The starting design was an 88-residue helical minibinder that had no well-defined position on its target, a co-chaperone DjlA N-terminal domain-containing protein from Minwuia. All structures and binding effects described here were computed rather than measured, and may be mistaken.

Target: MALKMSPHSALVHVMVLTACADKELAEQEIILMSEMIRILPAFRGYDLDDLSADSESCLGYLEKEEGLEELMRDVADALPPRLAETAYALACDVAAADGEASQPELQVLMIIRQSLGVGRLPAAAIERGSRARMMAI

Starting binder: NVEENVEEIIKESREDRKNGKGKLSKNRIILHIAKWYIKQDPSEETIEEIREYVEELIANGEDVEMAKKLLKIVEEAEEEKEEEEENQ

The predicted pose of the binder on its target:
Amino acid sequence: MALKMSPHSALVHVMVLTACADKELAEQEIILMSEMIRILPAFRGYDLDDLSADSESCLGYLEKEEGLEELMRDVADALPPRLAETAYALACDVAAADGEASQPELQVLMIIRQSLGVGRLPAAAIERGSRARMMAI
Amino acid sequence: NVEENVEEIIKESREDRKNGKGKLSKNRIILHIAKWYIKQDPSEETIEEIREYVEELIANGEDVEMAKKLLKIVEEAEEEKEEEEENQ
């Protein structure tokens, strides 16, 4: 049985899954995730040098037949329930980073919300907040 | 509806490939999304759309291993729908 991922790594896996939903993981998305990791309190203590390994780990799940189910199970097991909304908020921010979310990104967000047990009203509030935060002038 | 969204994603993927914009990772994510929802008791129309997509990927040599495994799940879903009709 593999070692349980850390809460930090679980958050990174959620961000990478969302970034890859309708395109290859691009340099711009890695830069965005790096900046979010540097700034956000949820990542205090996370070694940014691990971002590449955690990204490769997430992509490795997606290579497997049951990879999405295994990934969401392992993420849910790794996150304290109080961080479920944090994980969803990070996914929404990644999806919104370059404009409106694509249909594959929206479906991945719905899967993340369902897997982590984020209710409809909190999810809507988080989505609205993310949209407001990511608006360009 | 989530089933309508899966059909839309498949149509978008086909268009991207025709325009030369498709990515192998996009096909794999769509296969994962389709697999997630095919287990949610989808309509016959959704099952047919997923079958066509999977067969197209296999014919084009794209993500063949994963597509073949999903095709097996599609066949199981089709059998369940046939049994439901026979019992009604």

Each variant was built on the template, the best design up to that point, and compared with it. Substitutions always refer to the binder.

I29M+H32A+M66F weakened the modelled interaction. It put a flexible methionine and a small alanine in helix 2 and an aromatic ring in helix 4. Neither design docked reliably, so no contact could account for the decline.

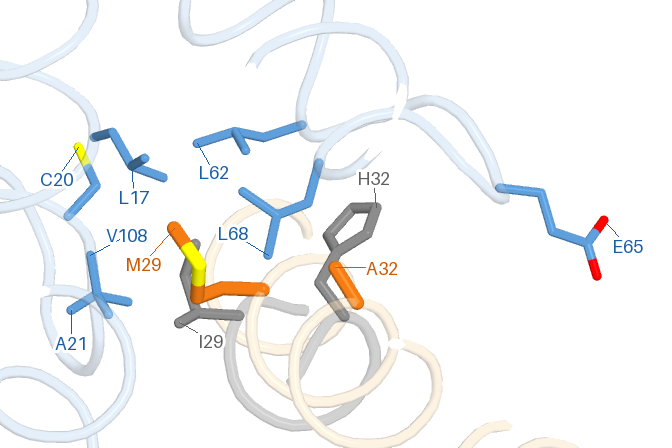
I29M and H32A near target Leu17, Leu62 and Leu68, with old side chains gray, new ones orange and target residues blue. Here and below, any dashes link polar atoms that lie close in one sampled model; some don't hold up in repeat predictions, and the text doesn't count them.

With M66F+K69R, the modelled interaction stayed about the same. These helix 4 substitutions added a ring and kept a positive charge, but the binder still found no settled position.

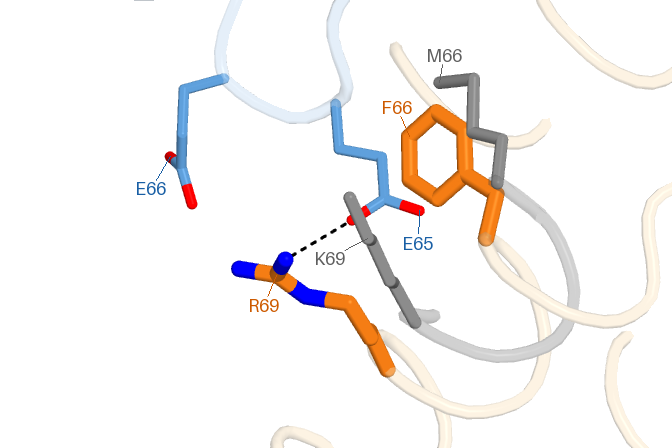
M66F and K69R with target Glu65 and Glu66.

I9M+K23R+I33N gave a weaker modelled interaction. The substitutions in helix 1 and the following loop were conservative, whereas Asn33 made a hydrophobic spot on helix 2 polar. That may have been costly, though the placement was too uncertain to tell.

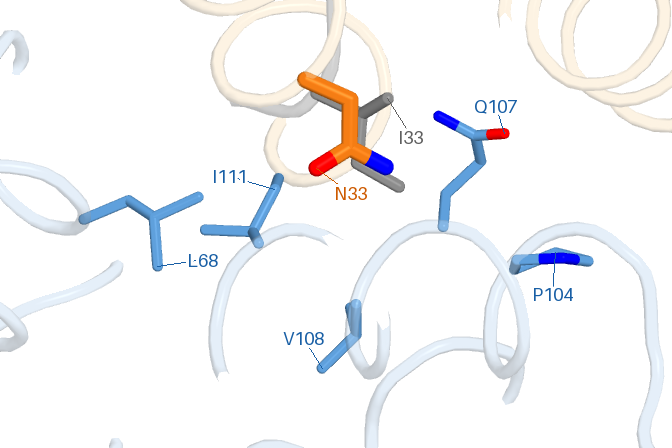
I33N with target Pro104, Gln107, Val108 and Ile111.

The modelled interaction weakened with K23F+I29V+K35E+K39R. The loop traded a charge for a ring, while helix 2 had one side chain shortened, one charge reversed and another preserved. No dependable contacts emerged to separate these effects.

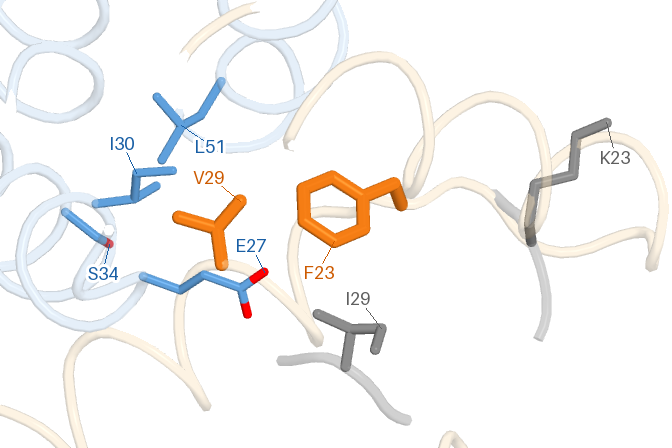
K23F and I29V with target Glu27, Ile30, Ser34 and Leu51, the old binder overlaid on the new pose.

N5G+K26Q left the modelled interaction essentially unchanged. Removing a side chain from helix 1 and a charge from helix 2 did not settle the binder on the target.

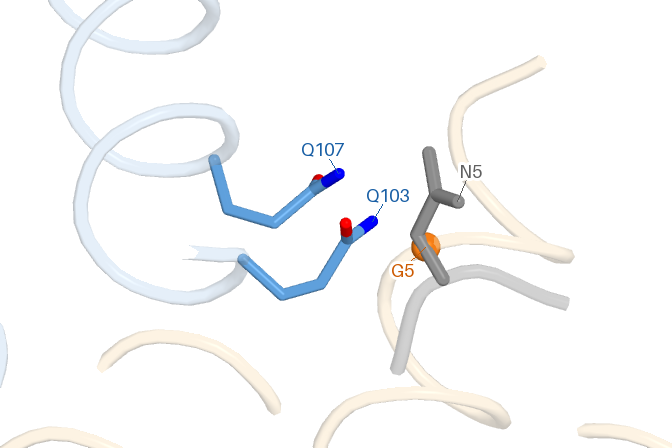
N5G with target Gln103 and Gln107.

For K23H+H32V+K69W, the modelled interaction was weaker. Rings replaced lysines in the loop and helix 4, and helix 2 lost a histidine able to form hydrogen bonds. With docking still uncertain, the cause remained open.

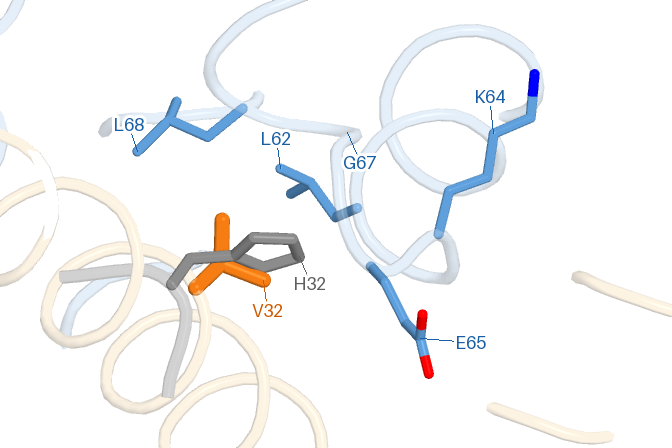
H32V with target Leu62, Glu65 and Leu68.

N5S+K69H made little difference to the modelled interaction. Neither the smaller polar residue in helix 1 nor the mostly neutral histidine in helix 4 had an identifiable partner.

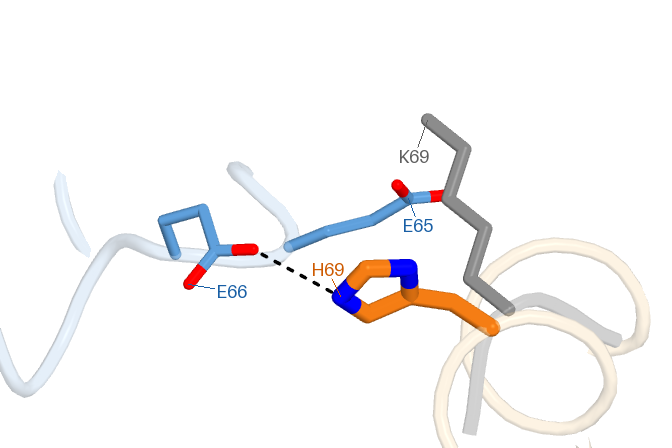
K69H with target Glu65 and Glu66.

The modelled interaction also held level with N5R+K26F+Y37A. Helix 1 gained a charge, and helix 2 gained one ring and lost another. Because the binder remained unplaced, this said little about what those positions would need in a formed interface.

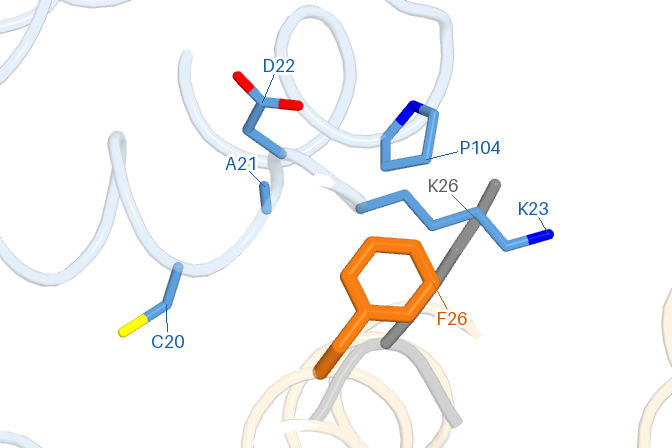
K26F with target Cys20, Ala21, Asp22 and Pro104.

K23W+R28E+K35Q made the modelled interaction weaker. Besides enlarging a loop residue, it reversed one positive charge on helix 2 and removed another. That might suit an acidic target poorly, but there was no reliable pose to support the idea. The starting design was still the template.

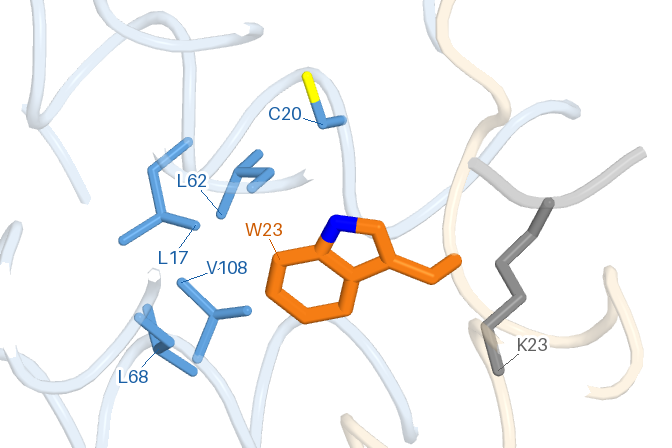
K23W with target Leu17, Cys20, Leu62 and Val108, the old binder overlaid on the new pose.

V2P+I29M+I30A+K35R strengthened the modelled interaction and became the template. The binder now had a defined position. On helix 2, Met29 nestled against the target's Leu17, Cys20 and Ala21, a nonpolar patch suited to a long, adaptable side chain, and Arg35 formed salt bridges with target Glu66 and Glu69. Pro2, in helix 1, only grazed target Gln107 and Met110, while Ala30 made no lasting contact.

Nonpolar packing combined with charge pairing plausibly anchored the helix, but no single substitution could be credited. I29M had already appeared in a weaker variant, so it was not sufficient in every setting.

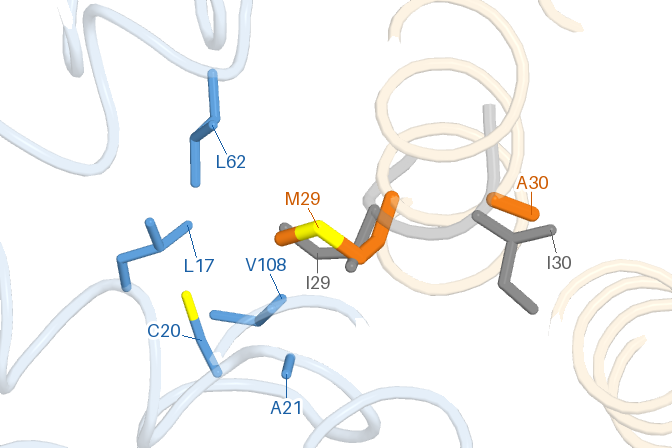
I29M and I30A with target Leu17, Cys20, Ala21, Leu62 and Val108.

With S25A+M66F, the modelled interaction grew stronger again, and this variant took over as template. Ser25, in helix 2, had brushed the target's Lys23 and Glu24, whereas Ala25 had no consistent partner. Met66 had rested on target Glu65, and the broader Phe66 also covered Lys64, probably using the nonpolar stems of these charged loop residues.

The pose shifted too. Binder Ile9, Ile10 and Arg14 met target Leu48, Ile31 and Glu27, respectively, while binder Lys26 and Tyr37 left target Asp22 and Ile111. The gain could have come from the ring, the repositioning or alanine's preference for helices.

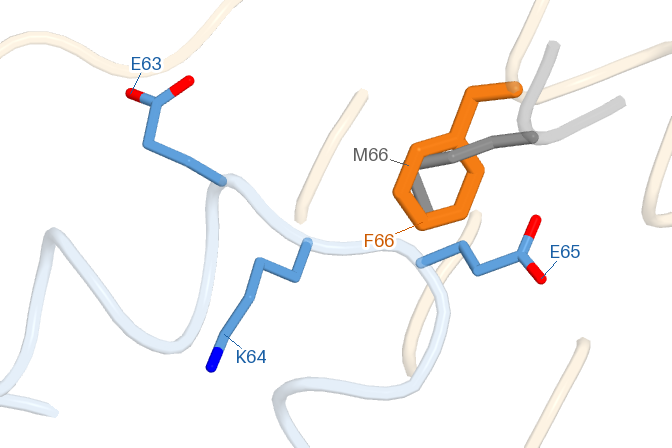
M66F with target Glu63, Lys64 and Glu65.

I9V+K26Q produced no appreciable change in the modelled interaction, and the template was kept. Ile9 had lain against the target's Leu48 and Leu51, but in a shifted pose the shorter Val9 met Gln103, Pro104 and Gln107. Gln26 hydrogen-bonded to the backbone of target Asp22, where Lys26 had made no steady contact. Binder Glu8 and Glu12 reached target Gln103, while Ile10 lost its packing and binder Arg14 and Lys23 lost salt bridges. Gains and losses apparently cancelled.

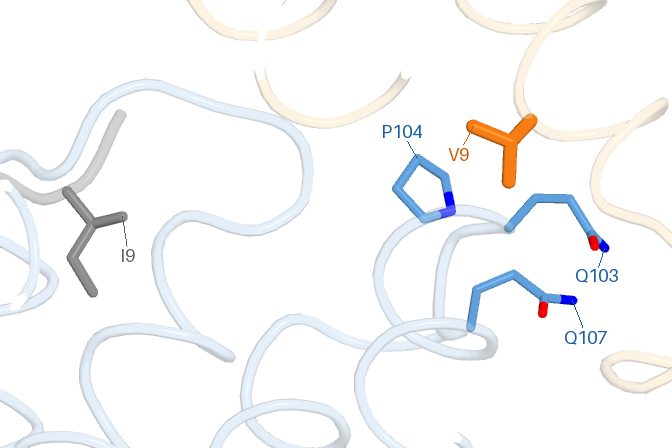
I9V with target Gln103, Pro104 and Gln107, the old binder overlaid on the new pose.

The modelled interaction became far weaker with R17I+R28K+I33H+R35T, and the binder no longer docked reliably. In the template, Arg17 of helix 1 had paired with target Glu24. On helix 2, Arg28 had paired with target Glu63 and Arg35 with Glu66 and Glu69, and all three arginines had also hydrogen-bonded to target backbone. Ile33 had sat against target Pro104, Gln107 and Val108.

Isoleucine and threonine cannot form salt bridges, lysine offers fewer hydrogen-bond donors than arginine, and histidine is more polar than isoleucine. Several anchors were probably lost at once.

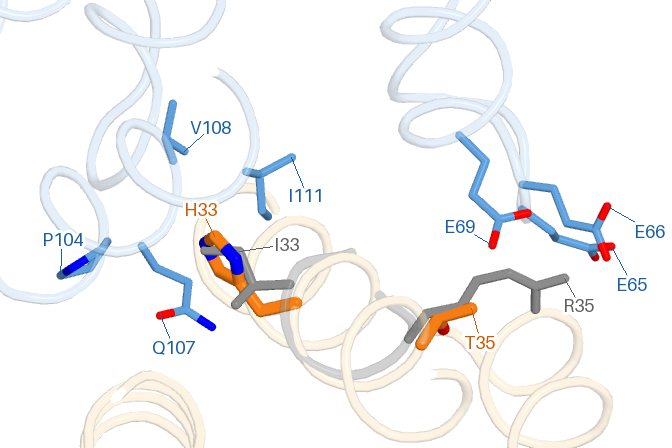
I33H and R35T with target Glu66, Glu69, Pro104 and Val108.

N5G+I9V+K69R yielded a stronger modelled interaction and became the template. The pose shifted, with Val9 lying on the target's Gln103 and Pro104 in place of Leu48 and Leu51. Asn5 had just touched target Asp49, and Gly5 lightly met Gln103 and Gln107. Arg69 preserved the packing and salt bridge that Lys69 had made with target Glu65.

Binder Pro2, Glu8 and Ala25 gained packing on target Met110, Gln103 and Glu24, respectively, while binder Ile10, Arg14 and Lys23 lost contacts. Smaller side chains may have let helix 1 fit the target helix bearing Gln103. Each substitution had appeared earlier in a neutral variant, so the benefit seemed to depend on context.

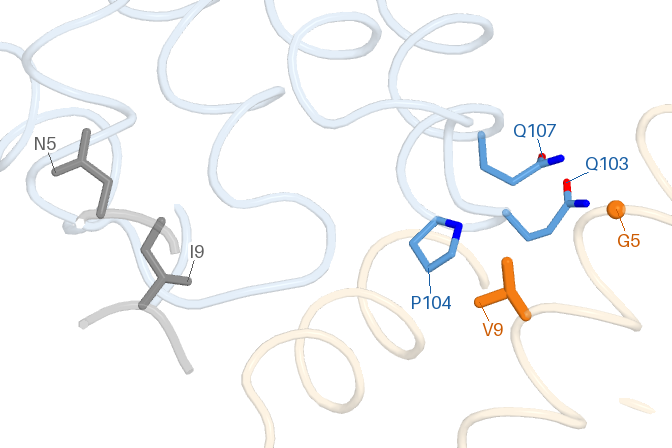
N5G and I9V with target Gln103, Pro104 and Gln107, the old binder overlaid on the new pose.

P2Y+E12Q+M29Y greatly weakened the modelled interaction. Tyr2 kept proline's contact with target Met110, and Gln12 lost the faint touch that Glu12 had made on target Gln103 and Pro104. Met29 had fitted against target Ala21 and Val108. Tyr29 additionally reached Leu17, Cys20 and Leu62 and hydrogen-bonded to the Leu17 backbone.

These extra contacts did not explain the result. The rigid ring may have crowded the patch, since binder Ala25 and Tyr37 lost their packing, but the other substitutions could also have contributed.

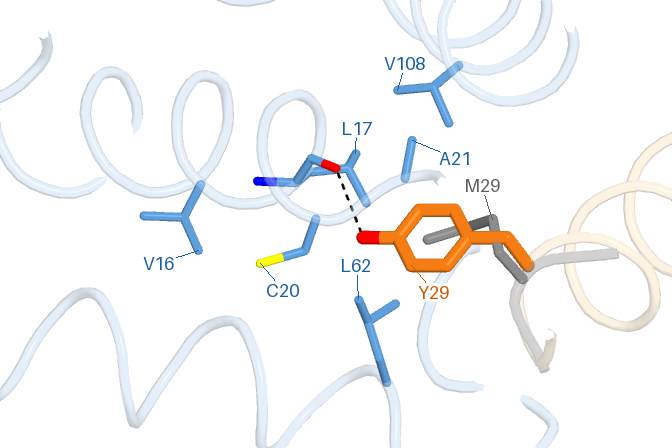
M29Y with target Leu17, Cys20, Ala21, Leu62 and Val108.

With K26N+H32N+R35S+R69K, the modelled interaction was weaker. Asn26 only skimmed target Asp22, on which Lys26 had rested. Asn32 kept histidine's hydrogen bond to the target's Leu62 backbone and its packing on Leu62 and Leu68, but no longer touched Glu65. Ser35 retained a backbone hydrogen bond to target Glu65 while giving up arginine's packing and its salt bridge to Glu69. Lys69 still lay against target Glu65, without a salt bridge.

Gains elsewhere, including a salt bridge from binder Lys39 to target Glu66, came with losses at binder Ala25, Arg28 and Trp36. The shorter side chains probably gripped this acidic region less well.

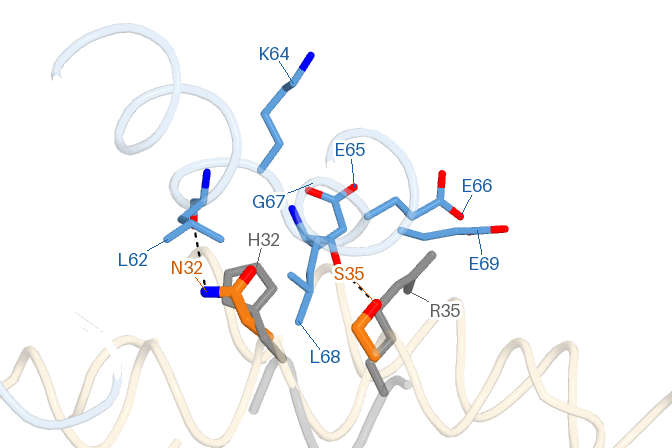
H32N and R35S with target Leu62, Glu65, Glu66, Leu68 and Glu69.

The best design therefore combined V2P+I29M+I30A+K35R, S25A+M66F and N5G+I9V+K69R. It had a confidently predicted interface and a far stronger modelled interaction than the starting design.

Final binder: NPEEGVEEVIKESREDRKNGKGKLAKNRMALHIARWYIKQDPSEETIEEIREYVEELIANGEDVEFAKRLLKIVEEAEEEKEEEEENQ

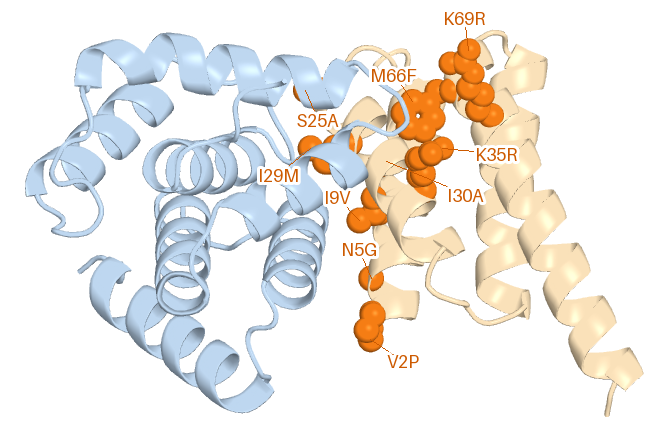
The whole final complex, with the target pale blue, the binder pale orange and side chains that differ from the start as orange spheres.

For this target, the predictions favor an interface carried by binder helix 2, with a largely nonpolar face. A flexible Met29 suits target Ala21 and Val108, Ile33 covers Pro104 and Gln107, and His32 both packs against Leu62 and hydrogen-bonds to its backbone. The large, never substituted Trp36 spans target Leu68, Met72 and Ile111 and hydrogen-bonds to Gln114, while Tyr37 meets Ile111 and hydrogen-bonds to Gln107.

Along the acidic edge, they favor long, positive side chains: Arg28 at the target's Glu63 backbone, Arg35 and Lys39 at Glu69, and Arg69 at Glu65, supported by the Phe66 ring. On helix 1, compact residues at positions 2, 5 and 9 suit the target surface from Gln103 to Met110.

Although these substitutions were only tried in combination, the predictions argue against tyrosine at binder position 29, polar residues at 33, replacing His32, and short, neutral or acidic side chains at 35.